# Redesigning a Minibinder for an Actinomycetes Peptidase C-Terminal Domain Protein, One Residue at a Time

The target is a peptidase C-terminal archaeal/bacterial domain-containing protein from Actinomycetes, and the binder is a 65-residue minibinder.

Target sequence: MAGTLNRAGARQAQPNGRFFRTGAGRQTACLDGPDGADFDLFLQRWNGQSWQTVARATSQDADETLTFNGSAGVYRYRVQSEAGSGDYTLGFSTP

Starting binder: DDNDPFTLTPVEVDDGYGGSYYEELVLLKTGEVYFISIAYKTKKEALAHKPVILEAVREALRKAQ

The interfaces were generated by a model and the effects on binding predicted by scoring them, so nothing here was measured.

## Y17K

The first candidate replaced the binder's Y17, a loop residue. In the starting design, the parent here, Y17 hydrogen-bonded to the target's D40 and E82 and lay against F42 and E82.

The binder with Y17K was predicted to underperform the parent, which stayed in place. The model gave no dependable placement for K17, so its contacts can't be read. One plausible reason is that lysine gives up the aromatic ring that tyrosine set against F42, even though its positive charge should suit the two acids.

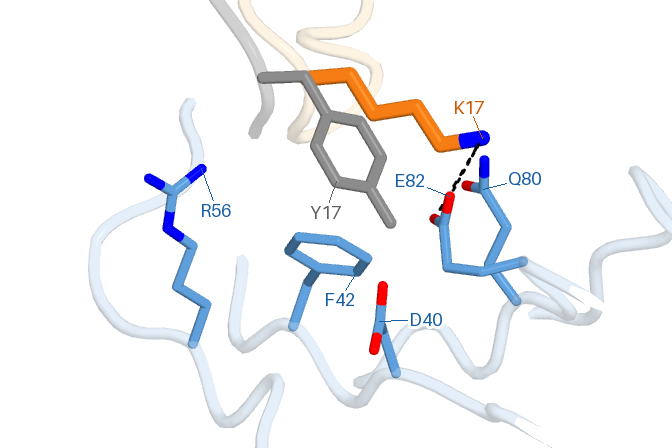
Y17K near the target's D40, F42, R56, Q80 and E82, with the old side chain in gray, the new one in orange and the target's residues in blue. Throughout, dashed lines are the polar contacts of just the one model drawn; the text counts only contacts that most of the models share.

## A39E

A39 sits on the binder's fourth strand, where its small side chain made only slight contact with the target's R11. The replacement put an acid there.

A39E in the binder, when compared with the parent, was predicted to produce equivalent binding, and the parent was kept. E39 did reach R11, resting against it and forming a salt bridge. The opposite charges match well, but a single salt bridge at the edge of an interface may add little if it is exposed to water.

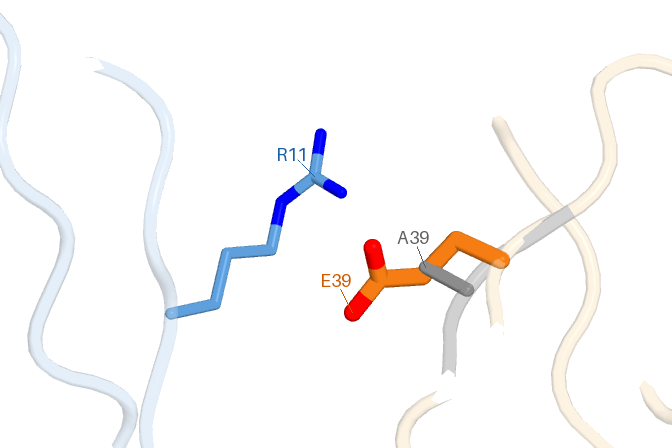
A39E beside the target's R11.

## D15N

D15 is a loop residue next to the end of the first strand. Its backbone hydrogen-bonded to the target's R78. Asparagine is close to aspartate in size but carries no charge.

The predicted effect of D15N on binding was detrimental, and the parent was unchanged. N15 had no reliable modelled position. Because the recorded bond came from the backbone, the side chain's role has to be inferred: the lost negative charge may matter close to an arginine.

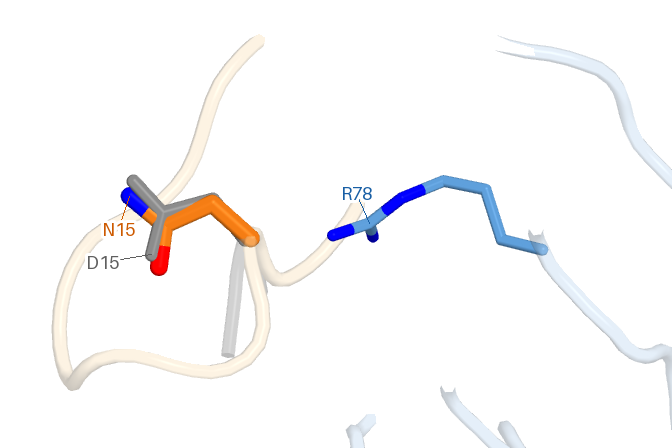
D15N laid onto the parent's pose, with the target's R78.

## A39I

This candidate returned to A39 and its faint contact with the target's R11, this time bringing in a larger, greasy side chain.

Summary for A39I: a neutral change, by prediction, so alanine remained in the parent. I39 lay against R11, a fuller contact than alanine had made. Like the glutamate before it, the isoleucine gained contact without a predicted gain in binding. This position seems to have little influence, whether the new side chain is charged or oily.

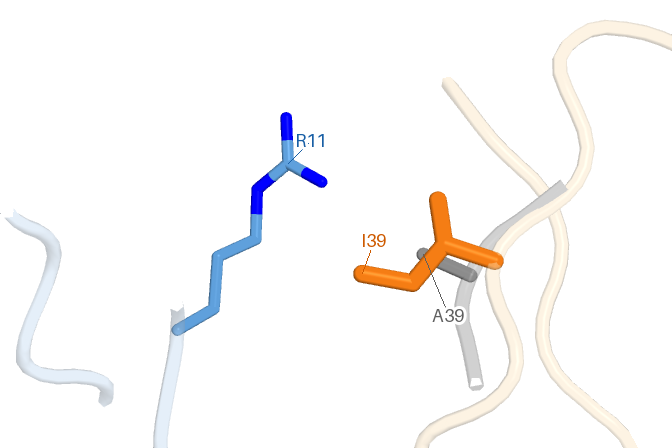
A39I beside the target's R11.

## E23P

E23, on the binder's second strand, held a salt bridge with the target's R76. Proline has no charge and is an awkward fit within a β-strand.

The predicted affinity of the E23P variant, set against the parent, came out far behind, and E23 was retained. P23 was not placed with any confidence. The loss of the acid that paired with R76 is a likely contributor, but proline's effect on the strand could be just as important, and this one candidate cannot separate the two.

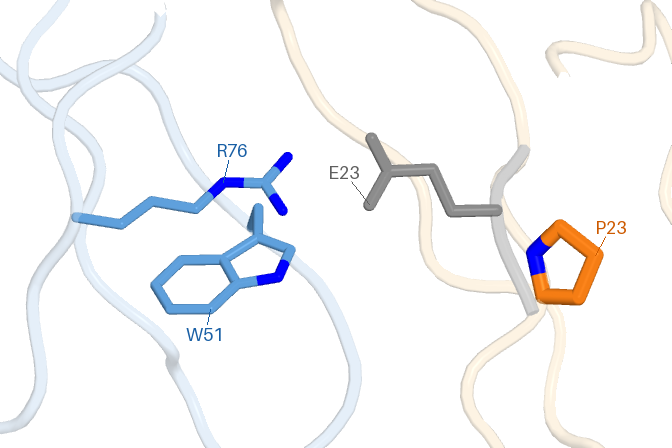
E23P laid onto the parent's pose, with the target's W51 and R76.

## G16S

G16 lies in the loop between D15 and Y17, and its backbone hydrogen-bonded to the target's R56. Serine adds a small polar side chain.

Predicted affinity after G16S stood far below that of the parent, which kept its glycine. The model offered no trustworthy position for S16. Glycine is the smallest residue and the most flexible, so the likely inference is that this loop has little tolerance for even a modest side chain.

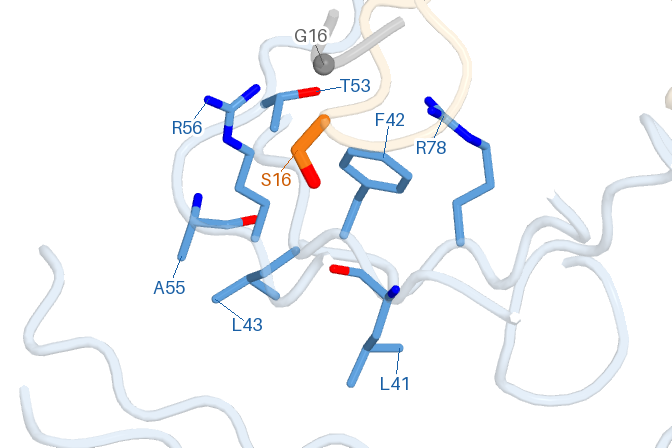
G16S laid onto the parent's pose, with the target's L41, F42, L43, T53, A55, R56 and R78.

## V33R

V33, on the third strand, rested against the target's F19. The replacement exchanged a compact, oily side chain for a long, positively charged one.

The binder with V33R was predicted to outbind the parent and became the new parent. R33 now made a backbone hydrogen bond to the target's R18, while D14 elsewhere in the binder lost its backbone bond to R78. That is one contact gained and one lost, and the new one doesn't involve the arginine side chain. The contacts therefore don't explain the improvement.

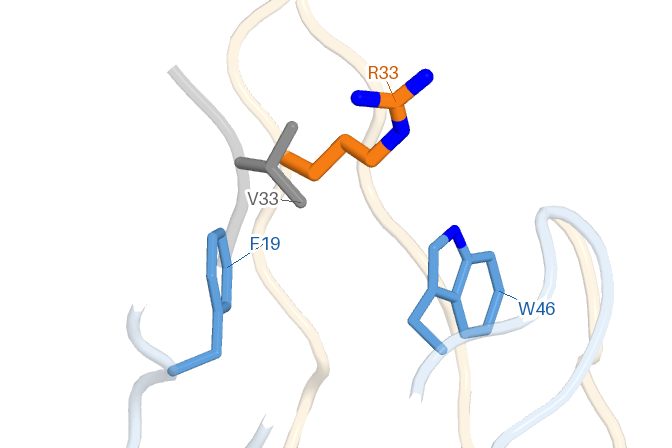
V33R near the target's F19 and W46.

## Y17K, with R33 in place

The same lysine replacement was tried on the new parent. There, Y17 still hydrogen-bonded to the target's D40 and E82 and lay against F42.

Y17K in the binder, when compared with this parent, was predicted to produce looser binding, so tyrosine stayed. This time K17 was placed clearly: it formed salt bridges with D40 and E82 and kept contact with F42, and D14 regained its backbone bond to R78. On paper that looks like a fair exchange. The prediction suggests that the added charge does not make up for losing tyrosine's aromatic ring.

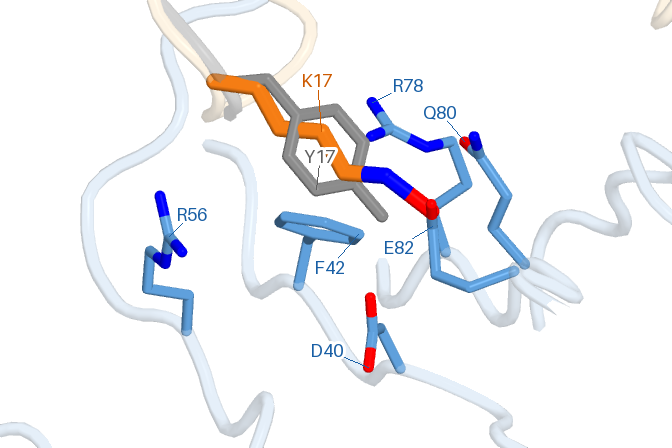
Y17K on the R33 parent, near the target's D40, F42, R56, R78, Q80 and E82.

## V13T

V13, on the first strand, sat against the target's W51. Threonine is nearly the same size as valine but swaps a methyl group for a hydroxyl.

The predicted effect of V13T on binding was strongly detrimental, and the parent stood. No credible placement emerged for T13. With size almost constant, polarity is the obvious suspect: a hydroxyl is probably a poorer partner than a methyl group for the broad, largely nonpolar face of a tryptophan.

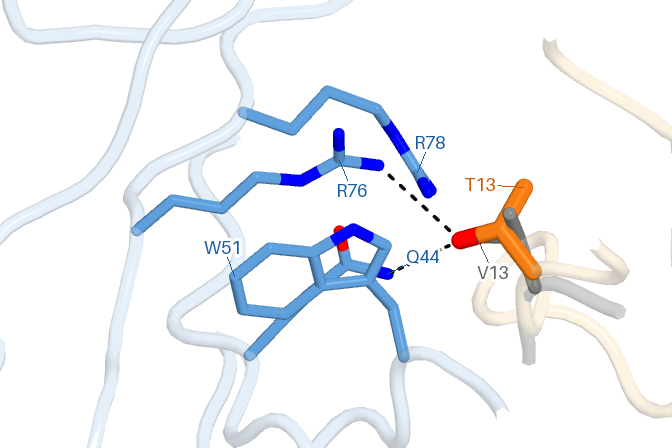
V13T near the target's Q44, W51, R76 and R78.

## E24F

E24 is on the second strand and had no lasting contact with the target. The replacement traded its negative charge for a large aromatic ring.

Summary for E24F: an improvement, by prediction, and F24 was carried into the new parent. Yet F24 didn't make a lasting contact with the target either. Whatever drives the gain, the interface contacts don't show it. An effect within the binder itself is possible, but nothing here tests that.

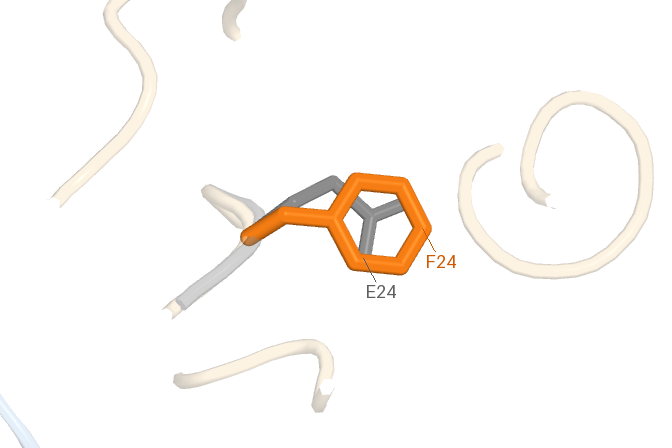
E24F, with no target residue close enough to be drawn.

## Y21D

Y21, on the second strand, lay against the target's R78. Aspartate is shorter and negatively charged, and the surrounding target surface is rich in arginine.

The predicted affinity of the Y21D variant, set against the parent, came out behind, and tyrosine was kept. D21 did form a salt bridge with R78, and the binder's E23 gained one with R78 too. In exchange, D15 lost its backbone bond to R78 and R33 lost its backbone bond to R18. The new charge pairing apparently didn't cover the loss of the aromatic side chain and of those two bonds.

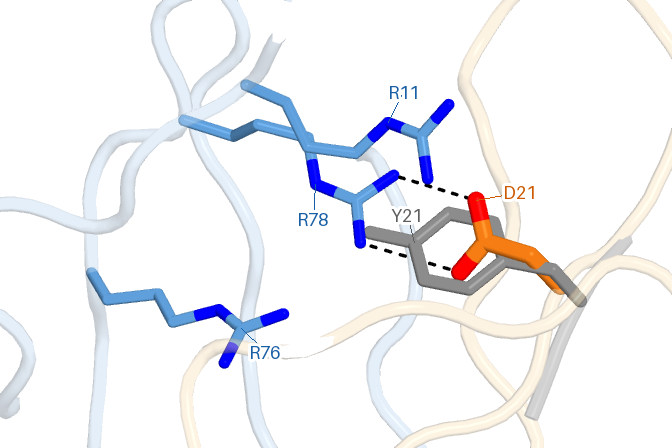
Y21D near the target's R11, R76 and R78.

## Y21K

The next candidate put the opposite charge at Y21, again replacing a tyrosine that rested on the target's R78.

Predicted affinity after Y21K stood far below that of the parent, which did not change. K21 had no well-defined position in the model. Charge offers a straightforward inference: lysine is positive, and so are R11, R76 and R78 nearby, so repulsion is likely. Aspartate, which can pair with arginine, had fared less badly here.

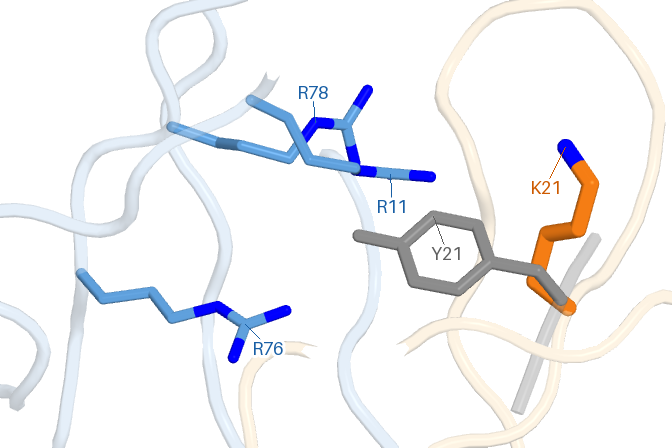
Y21K near the target's R11, R76 and R78.

## S37Q

S37 is a loop residue near the binder's fourth strand, with no persistent contact with the target. Glutamine is also polar and uncharged, but longer.

The binder with S37Q was predicted to outbind the parent, and Q37 joined the new parent. Its side chain came just close enough to graze the target's A13, G17 and R76. The extra length probably explains that reach, though such light contacts are thin evidence for the cause of the gain.

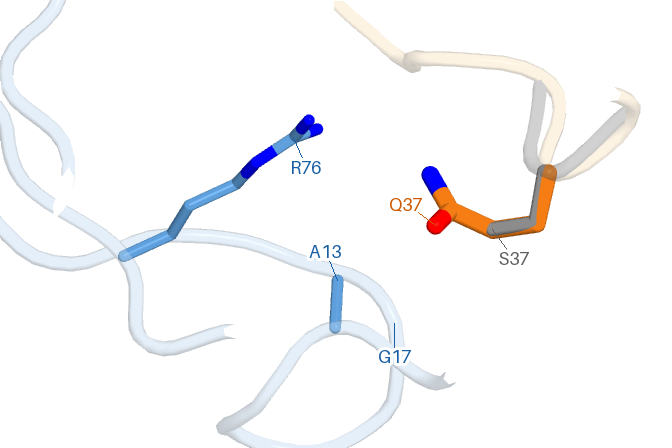
S37Q near the target's A13, G17 and R76.

## Y21D, with Q37 in place

Aspartate was tried again at Y21, which in this parent touched both R11 and R78 of the target.

Y21D in the binder, when compared with this parent, was predicted to produce equivalent binding, so Y21 remained. D21 again formed a salt bridge with R78. Q37 also shifted into fuller contact, its side chain hydrogen-bonding to the backbone of A13 and resting on G17. Those additions may have offset the lost aromatic contact that proved costly before.

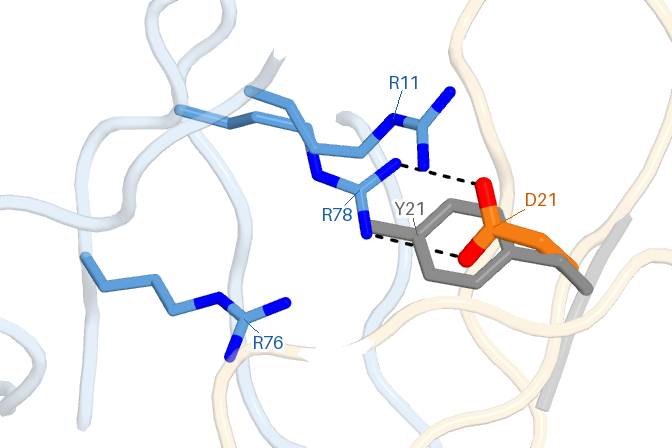
Y21D on the Q37 parent, near the target's R11, R76 and R78.

## T7R

T7, on the first strand, had no stable contact with the target. Arginine is much longer and carries a positive charge.

The predicted effect of T7R on binding was neutral, and the parent was left alone. R7 found no stable contact with the target either, which fits the flat result: the new side chain seems to lie outside the interface.

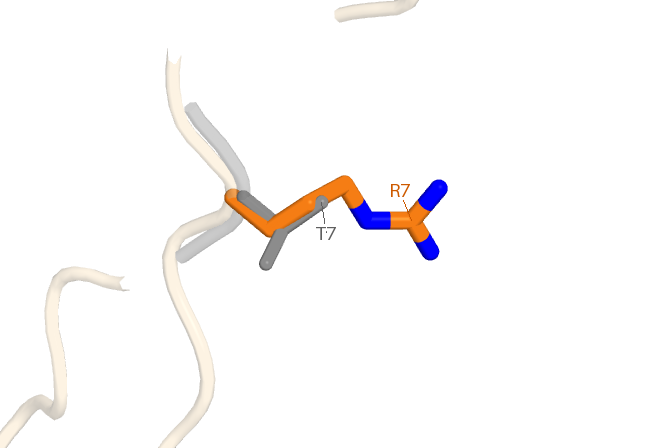
T7R, with no target residue close enough to be drawn.

## D14H

D14, on the first strand, was among the busiest binder residues. Its backbone bonded to the target's Q44, W51 and T53, its side chain hydrogen-bonded to the backbone of T53, and it lay against Q52 and T53.

Summary for D14H: a major setback, by prediction, and aspartate stayed. H14 could not be placed with confidence. Histidine is bulkier and lacks aspartate's negative charge, so it probably can't take over the compact acid's role beside T53.

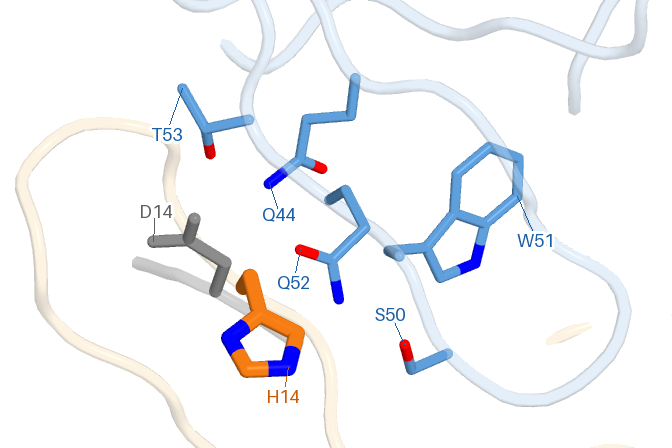
D14H laid onto the parent's pose, with the target's Q44, S50, W51, Q52 and T53.

## D15Q

This candidate went back to D15, whose backbone bonded to the target's R78. Glutamine is uncharged, like asparagine, but longer.

The predicted affinity of the D15Q variant, set against the parent, came out far behind, and the parent held. Q15 made only glancing contact with R11, T53, R56 and Q80. Next to it, D14 gained a backbone-to-backbone bond with T53 but lost its backbone bond to Q44, its side-chain bond to T53's backbone and its packing there. As with asparagine, the missing negative charge is a likely factor, and glutamine's extra length may add to the harm.

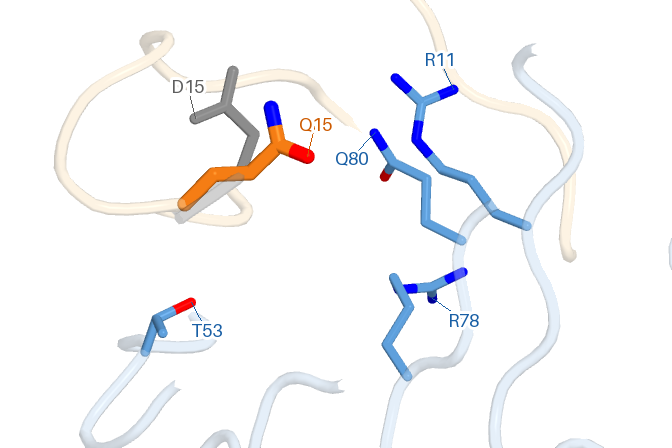
D15Q near the target's R11, T53, R78 and Q80.

## V13M

The last candidate replaced V13, still resting on the target's W51, with methionine, which is also nonpolar but longer and more flexible.

Predicted affinity after V13M stood far below that of the parent, which kept its valine. The model did not settle on a position for M13. Since methionine keeps the oily character that threonine gave up, size is the likelier problem here. Taken together, the two results suggest this spot needs a side chain both nonpolar and compact.

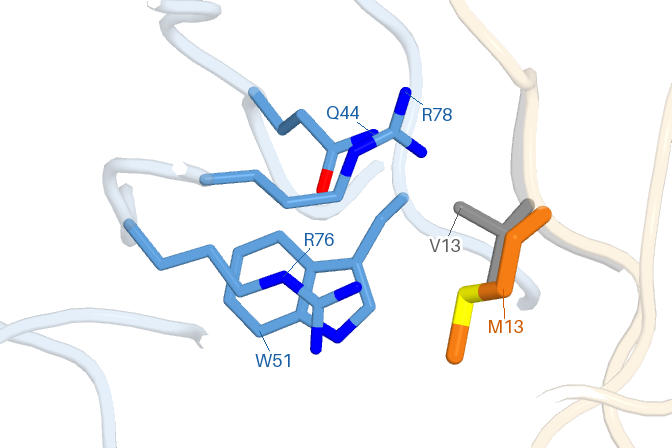
V13M near the target's Q44, W51, R76 and R78.

## The final design

The best design overall is the parent that carries V33R, E24F and S37Q. It was predicted to bind far better than the starting binder.

Final binder: DDNDPFTLTPVEVDDGYGGSYYEFLVLLKTGERYFIQIAYKTKKEALAHKPVILEAVREALRKAQ

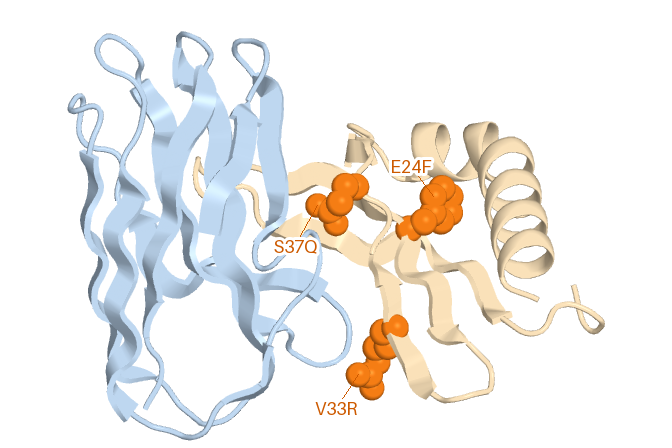
The whole final complex, with the target in pale blue, the binder in pale orange and the side chains that differ from the start as orange spheres.

## What this target wants from a binder

The predictions favor leaving the binder's first strand and the loop after it largely alone. At position 13, they favor a compact, nonpolar side chain against the target's W51; both a polar substitute and a longer one were heavily penalized. At 14 and 15 they favor aspartate, and at 16 glycine, with no added side chain.

The target's arginines, R11, R56, R76 and R78, make charge important. Glutamate at 23 pairs with R76, and proline there should be avoided. At 21, tyrosine is the safest choice: aspartate was worse in one parent and equal in another, while lysine was far worse. An acid near an arginine is no guarantee of a gain, as A39E showed. Position 17 faces the acids D40 and E82, yet tyrosine was favored over lysine both times.

Arginine at 33, phenylalanine at 24 and glutamine at 37 each brought a predicted gain when added alone to the parent of the time, though the contacts explain none of them well. Positions 7 and 39 appear tolerant, and so are poor places to look for large gains.

V11, L25 and F35 rest against the target's W46 in the final model, with F35 also touching F19 and W51. None of the three was varied, so keeping them nonpolar is a sensible default rather than a tested lesson.